# Side-chain swaps in a minibinder against a DUF7700 domain-containing protein

The surface that the binder covered on its target, a DUF7700 domain-containing protein, consisted of β-strands bordered by loops. It presented aliphatic and aromatic side chains alongside several acidic ones. The binder, 67 residues long, lay against it with two helices and the loop between them.

Target sequence: MATTIAGESYLGETLVQSLSPSGDITMYLWPLRCLNNKRGGPTFGIDVRGVEVIRFDTHGPEGHWHDRGYDKLGAGGSHIDFPEGVDDVEKQLVWSLNQIREKTQQLLEEAEYPDEANSIDSEMLNAATVAIEAHLKKEGDLRPQAIAQGALEA

Starting binder sequence: MKKKKDDLTEEKLARRLLIARNQLDILLKRVERAIEEVGYSLEEVVAVMKAQGFSEERIEEVLKKFR

The two are predicted to dock like this:
Amino acid sequence: MATTIAGESYLGETLVQSLSPSGDITMYLWPLRCLNNKRGGPTFGIDVRGVEVIRFDTHGPEGHWHDRGYDKLGAGGSHIDFPEGVDDVEKQLVWSLNQIREKTQQLLEEAEYPDEANSIDSEMLNAATVAIEAHLKKEGDLRPQAIAQGALEA
Amino acid sequence: MKKKKDDLTEEKLARRLLIARNQLDILLKRVERAIEEVGYSLEEVVAVMKAQGFSEERIEEVLKKFR
């Protein structure tokens, strides 16, 4: 049920969706990722051949997002607050999926992946965002389950 | 390049495989990259999968592909 990797706990069925015909660019979803049992929420983003480039930590009041290759650049990657008023998980999911629909090519270019940005297939991108959204609705809010199992503090 | 394991630790490998555990074609591609591009042995990859609780079916599919 819960899986722990390096002090972070993960719940729910994961999903990976290709954004390009080659499969080099993927959108990924952890339905719930808990950070040292203190914070958690849905976590999704975009990777290039398995290297995380963009991540949305839609964790509510403590949530934020990262552009420009956080895993590639290590702890020095960006750390960006959600806009004012985008302060709960549902609002953050809506905002983040809209960023992906509208700005994935731009974000990849800014992260210095221009060839990969040009390979994004718009139909695949749309299908991936729909699949992620539907998957999260099916899973529901997993935070109460994580609290009951001790993976997240109340 | 013989070993890039410092760039892809076992912990990161576990995440990359686990997130794809229900999508065999993606899982197999990620195993392939771990072996061919990073330098993990098949035995090391299988050990990571066992440690993360992958089903015997998934482990056998990996063994069938890369053995």

All structures and binding effects described here were predicted by a model, and none was observed in an experiment. In each round, a script made one or two swaps in the incumbent, the best design up to that point, and the swaps were carried forward only if the variant scored above it. Residues belong to the binder unless identified as the target's.

## The second helix and the target's loops

Round 1 combined K to Q at position 3 with R to F at position 33. K3, in the N-terminal loop, had no lasting contact with the target, while R33, in the second helix, lay against target R49. The pair was predicted to improve binding and was kept. Q3 remained free, and F33 rested on target R49, G50 and V51. Elsewhere, R16 exchanged a hydrogen bond to the backbone of target G50 for a salt bridge with target E52. An aromatic ring probably suited the target's arginine better than a second positive charge, although this round did not separate the swaps.

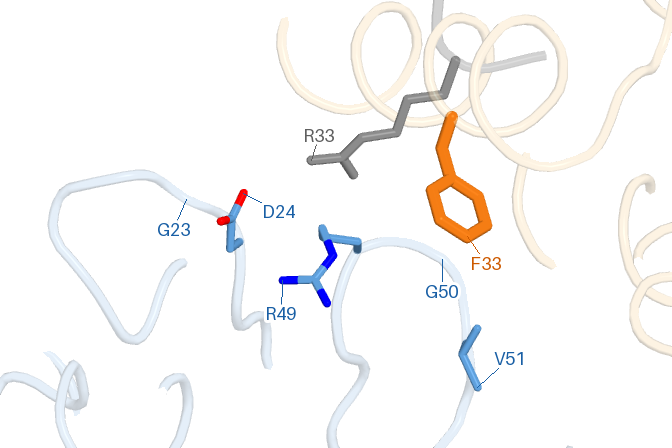
R to F at position 33 near target R49, G50 and V51, with the old side chain in gray, the new one in orange and target residues in blue. These views use one predicted model apiece and draw its polar contacts as dashes; the text goes by what most predictions agree on, which may be fewer bonds.

Round 2 changed R to Y at position 30, where the arginine had formed a hydrogen bond with target T26 and a salt bridge with target D47. The variant scored above the incumbent and replaced it. Y30 preserved the hydrogen bond and lay against target G50, while R16 reached target D47 and E37 paired with target R49. F33 withdrew from target G50 and V51. Tyrosine may have helped by combining a polar tip with a flat ring able to cover glycine's exposed backbone.

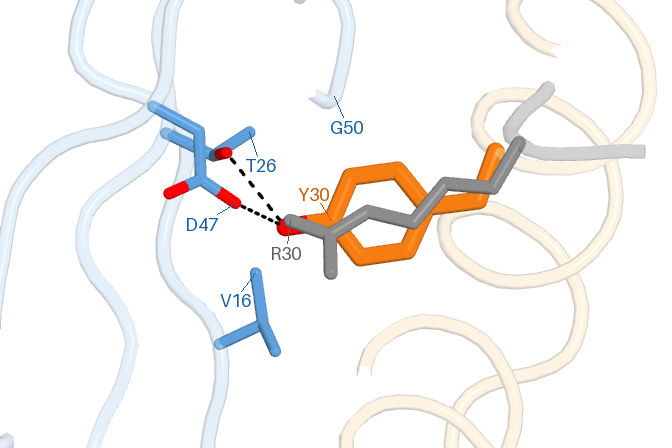
R to Y at position 30, with target T26, D47 and G50.

## The first helix and the connecting loop

Round 3 paired D to E at position 7 with R to E at position 15. D7 had touched target K72. R15, in the first helix, had rested on target I5, with a salt bridge to target E8 and a hydrogen bond to target Y10. Predicted binding was reduced. E7 still met the lysine, but E15 retained only the contact with target I5. Placing a carboxylate near target E8 plausibly introduced repulsion.

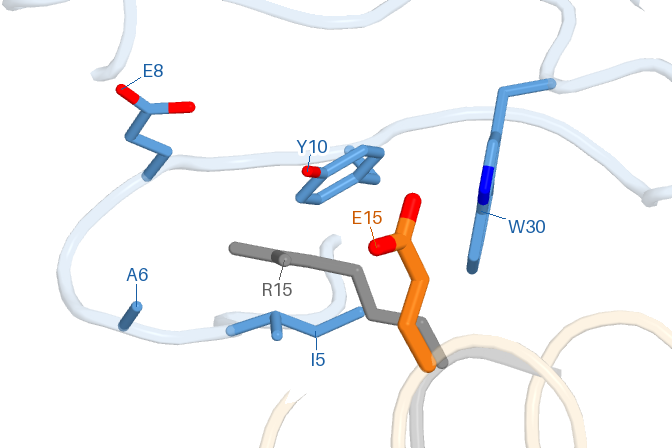
R to E at position 15, with target I5, E8 and Y10.

Round 4 introduced Q to N at position 23 and L to Y at position 28. Q23, in the connecting loop, had touched target V16 and hydrogen-bonded to its backbone, whereas L28 had no regular partner. Predicted binding was essentially unchanged. The shorter N23 touched the valine without the hydrogen bond, and Y28 stayed off the target. New contacts from I26, K29 and F33 may have offset the loss.

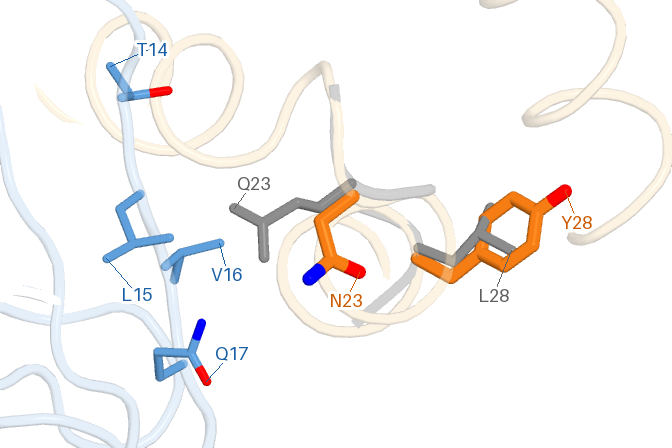
Q to N at position 23 and L to Y at position 28, with target L15, V16 and Q17.

## The second helix beside target D24

Round 5 changed K to R at position 29, where the lysine had only grazed target S22 and D24. The variant scored about level with the incumbent. R29 formed a hydrogen bond to the backbone of target S22 and a salt bridge with target D24, but these perhaps only repaid the cost of displacing water from the charged groups.

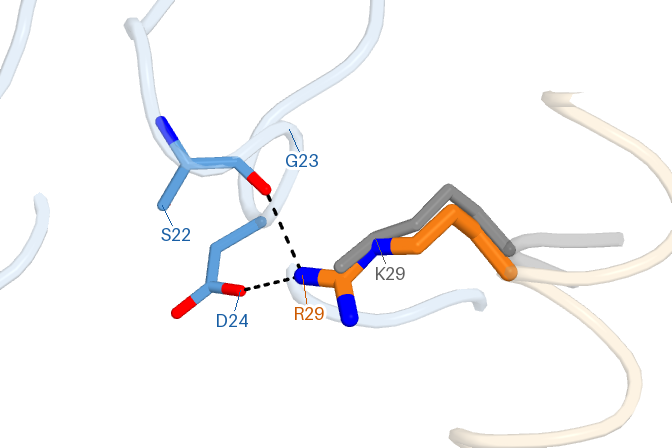
K to R at position 29, with target S22, G23 and D24.

Round 6 changed F to R at position 33, removing the ring that lay on target R49. Predicted binding was far weaker. R33 engaged target D24 and the backbone of target G23 instead, and Y30 lost contact with target G50. This lone swap showed that F33 mattered, and suggested that covering target R49 was worth more than polar bonds to the neighbouring loop.

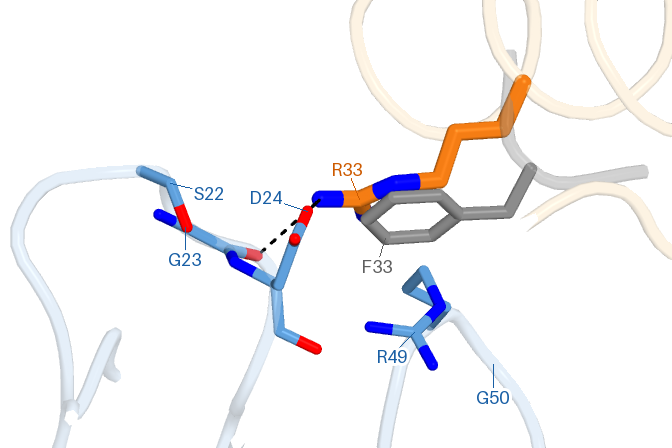
F to R at position 33, with target G23, D24 and R49.

## The strands around target I5, V16 and W30

Round 7 combined D to E at position 7, beside target K72, with L to V at position 18, where leucine had contacted target I5 and W30. Predicted binding stayed about the same. Both new residues kept those partners, so the smaller valine appeared sufficient for this hydrophobic patch.

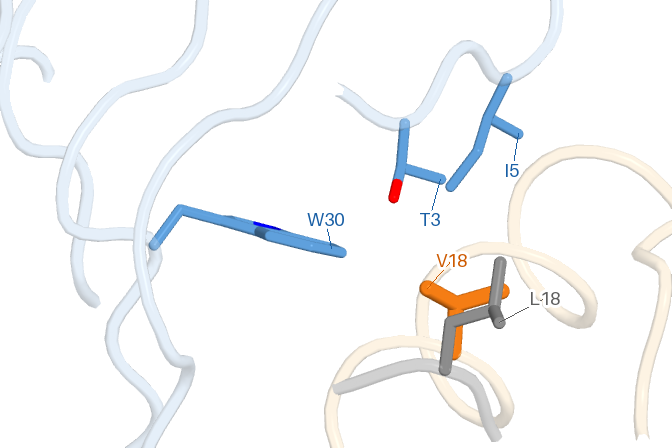
L to V at position 18, with target T3, I5 and W30.

Round 8 brought I to L at position 19 and N to R at position 22. I19 had nestled against target V16, Y28 and W30, with a backbone hydrogen bond to target T14, while N22 had brushed target E13. The variant scored much like the incumbent. L19 kept the hydrogen bond and the aromatic contacts but leaned on target T14 instead of target V16, and R22 formed a salt bridge with target E13. The two effects may have been small or may have cancelled.

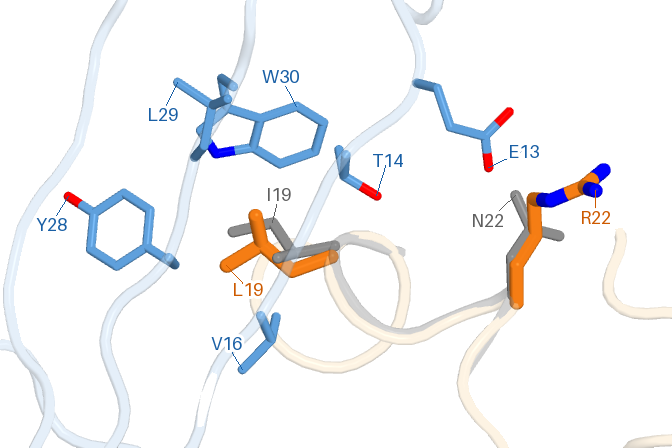
I to L at position 19 and N to R at position 22, with target E13, T14, V16, Y28 and W30.

Round 9 changed L to S at position 8, which had skimmed target G50, and L to M at position 18, which had rested on target I5 and W30. Predicted binding was effectively unchanged. S8 had no stable contact, M18 held only target I5, and K12 left target D71, while F33 gained target G50. Position 18 seemed tolerant of different hydrophobic shapes.

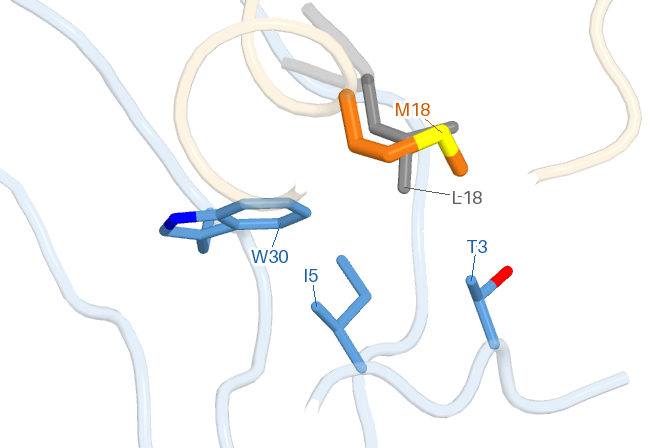
L to M at position 18, with target T3, I5 and W30.

Round 10 joined R to Q at position 15 with A to L at position 20. R15 had engaged target I5, E8 and Y10, and A20 had scarcely reached target V16. The pair was predicted to impair binding. Q15 held only target Y10, L20 met target G50, and the binder shifted. I19 lost its hydrogen bond to target T14 and its contact with target V16, and K12 paired with target E52 but approached the like charge of target R55. The bulkier leucine may have displaced the helix, though neither swap was tested alone.

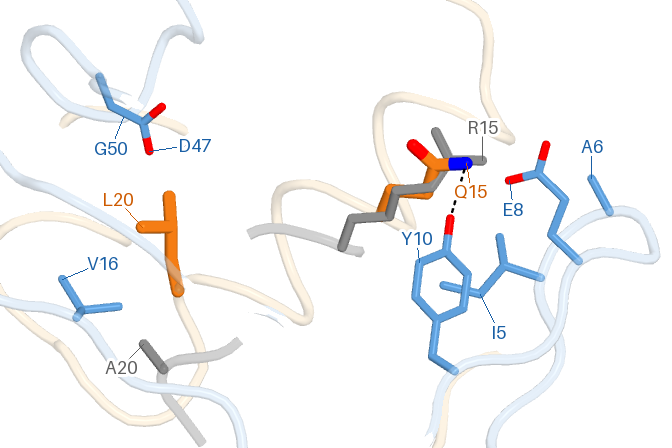
R to Q at position 15 and A to L at position 20, with target E8, Y10, V16 and G50.

Round 11 combined D to E at position 7, next to target K72, with R to I at position 15, again replacing the partner of target I5, E8 and Y10. The variant scored on a par with the incumbent. E7 kept its contact, I15 touched only target I5, and F33 gained target D24. The arginine's polar bonds thus appeared dispensable. Since this variant differed from that of round 3 only at position 15, a hydrophobic residue evidently suited the site better than an acidic one.

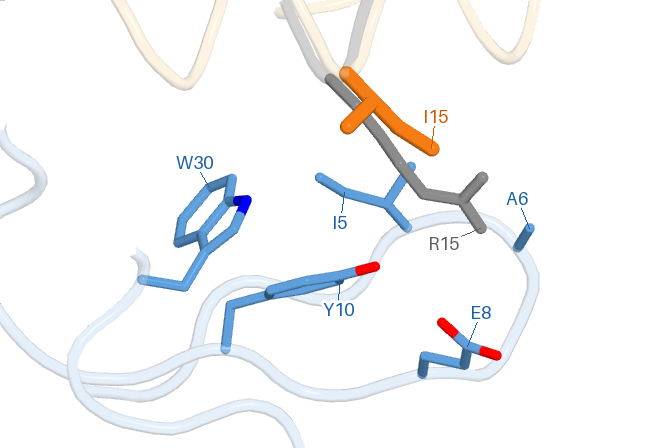
R to I at position 15, with target I5, E8 and Y10.

Round 12 tested Q to N at position 23 alone, shortening the side chain that had hydrogen-bonded to the backbone of target V16. Predicted binding was about the same. N23 again touched the valine without that bond, while M1, I26 and Y30 added contacts with target Y113, Q17 and T26, respectively. The bond seemed either minor or readily compensated.

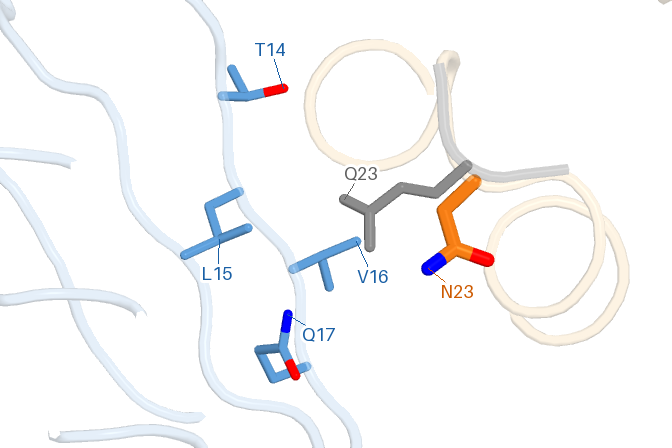
Q to N at position 23, with target L15, V16 and Q17.

Round 13 paired K to R at position 5, which had no persistent contact, with L to V at position 18, over target I5 and W30. Predicted binding was improved, and the variant became the incumbent. R5 remained free and V18 kept the leucine's partners, so the contacts did not explain the gain. Valine had brought no benefit in the pairing of round 7, and neither swap could be credited alone.

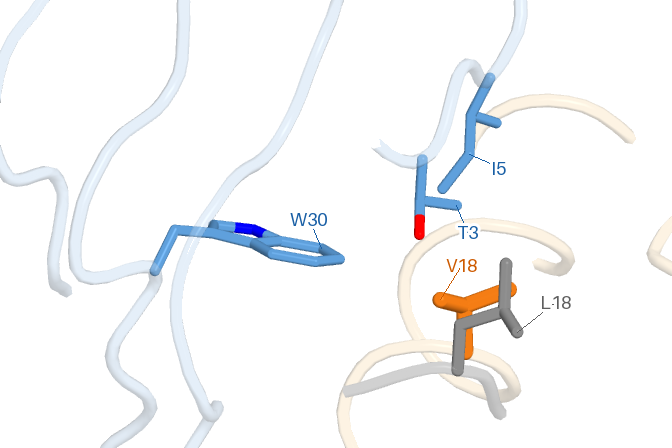
L to V at position 18, beside target T3, I5 and W30.

## The acidic surface at target D47, E52 and D71

Round 14 changed K to H at position 12, where the lysine had lain against target D71 and formed a salt bridge with it. The variant scored below the incumbent. H12 still touched the aspartate but offered a hydrogen bond in place of the bridge, and Q3 lost the contacts it had by then acquired with target V48 and V51. Histidine, being mostly neutral, was probably a poorer partner for the carboxylate.

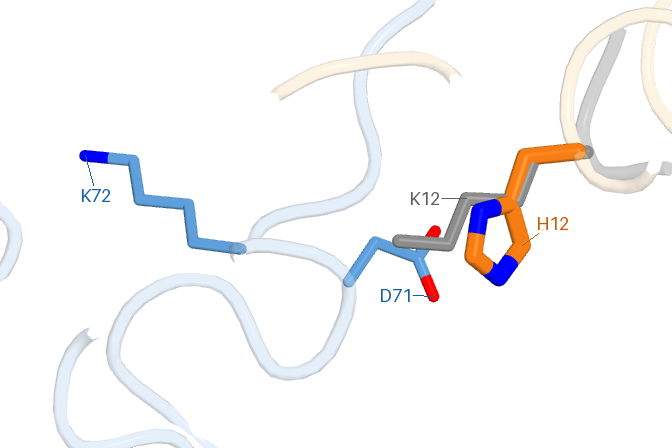
K to H at position 12, with target D71 and K72.

Round 15 changed R to Y at position 16. The arginine had rested on target Y28 and formed salt bridges with target D47 and E52. Predicted binding was greatly reduced. Y16 hydrogen-bonded to target D47 and the backbone of target E52 and touched target G50, but these neutral contacts apparently could not replace a positive charge shared between the acids.

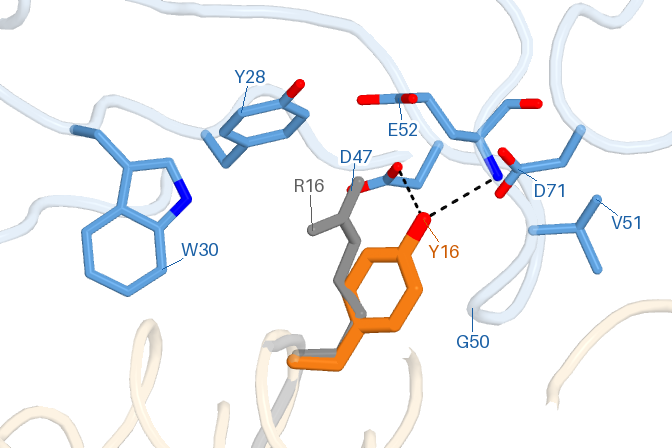
R to Y at position 16, with target Y28, D47, G50 and E52.

Round 16 changed Y to N at position 30, where tyrosine had covered target G50 and hydrogen-bonded to target T26 and D47. The swap was predicted to impair binding severely. N30 made no lasting contact, and R16 no longer rested against target Y28 and D47. Asparagine was probably too short to span a gap that both arginine and tyrosine had crossed.

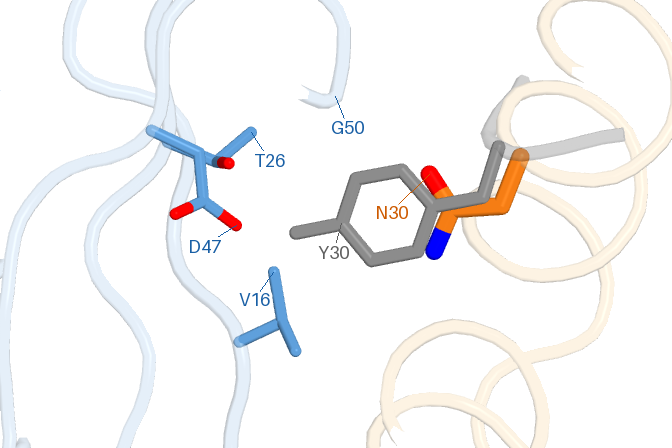
Y to N at position 30, with target T26, D47 and G50.

Round 17 changed K to Y at position 12, the salt-bridge partner of target D71. The variant scored far below the incumbent. Y12 turned to target Y70 and the backbones of target G50 and E52, while E37 separated from target R49 and Q3 lost its bond to target V48. The large ring may have compounded the loss of charge by disturbing distant contacts.

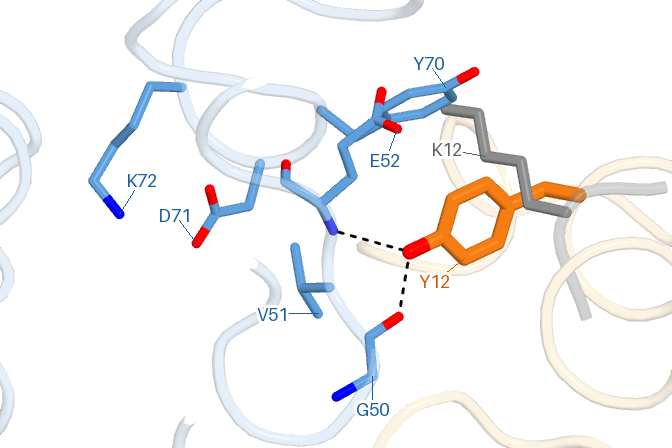
K to Y at position 12, with target G50, E52, Y70 and D71.

Round 18 changed K to I at position 12, again opposite target D71. Predicted binding was weaker. I12 touched the aspartate without a salt bridge, and R16 gained a hydrogen bond to the backbone of target G50. Every replacement for K12 had lost that bridge, which pointed to charge as the likely common cause.

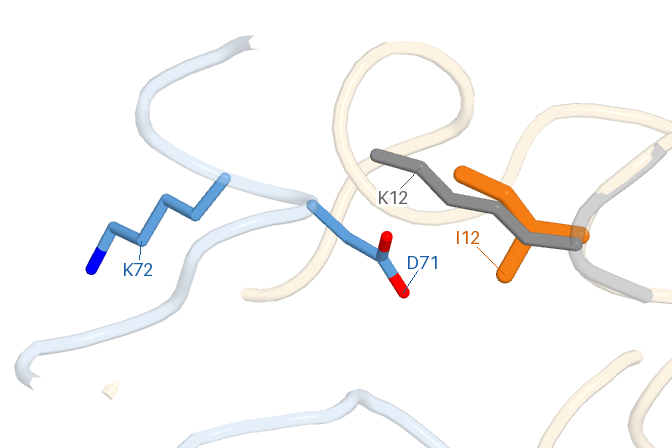
K to I at position 12, with target D71 and K72.

## The strands at target E8 and V16

Round 19 combined R to K at position 15 with Q to M at position 23. R15 had contacted target I5, E8 and Y10, and Q23 had bonded to the backbone of target V16. Predicted binding was reduced. K15 kept the arginine's partners but sat near the positive charge of target R33, while M23 lay on target L15 and V16 without the hydrogen bond. Repulsion at position 15 or a poorly suited methionine could have been responsible. The missing bond alone was less likely, given the tolerance of N23.

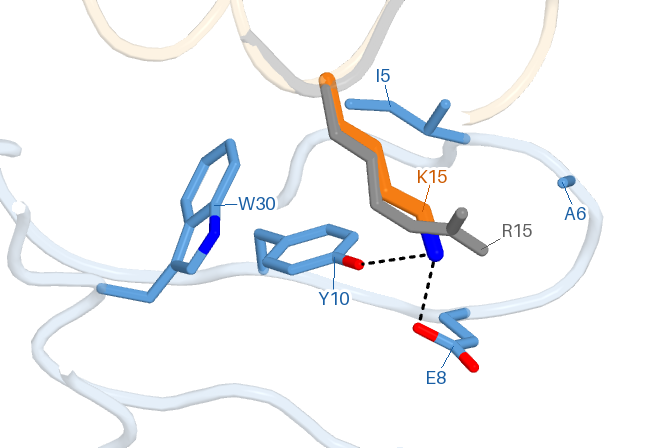
R to K at position 15, with target I5, E8 and Y10.

## The interface as a whole

The best design was the incumbent established in round 13, whose predicted binding was far stronger than that of the start and whose interface was modelled with confidence. It carried K to Q at position 3, K to R at position 5, L to V at position 18, R to Y at position 30 and R to F at position 33.

Final binder sequence: MKQKRDDLTEEKLARRLVIARNQLDILLKYVEFAIEEVGYSLEEVVAVMKAQGFSEERIEEVLKKFR

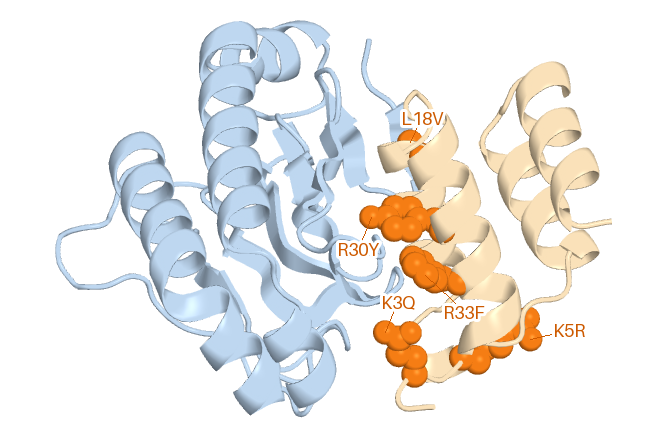
The final complex, with the target in pale blue, the binder in pale orange and the side chains that differ from the start as orange spheres.

The predictions favored positive charges on the first helix, with K12 facing target D71 and R16 between target D47 and E52. On the second helix they favored aromatic rings, with Y30 reaching target T26, D47 and G50 and F33 covering target R49. Aliphatic residues at positions 18 and 19 suited the hydrophobic patch around target I5, Y28 and W30, with some freedom of shape. Position 15 accepted arginine or isoleucine, and position 23 either amide.

The predictions argued against neutral residues at positions 12 and 16, a short side chain at position 30 and arginine at position 33. Paired swaps also cautioned against an acid at position 15 and, less certainly, bulk at position 20. Added salt bridges to target D24 or E13 brought no predicted gain in binding.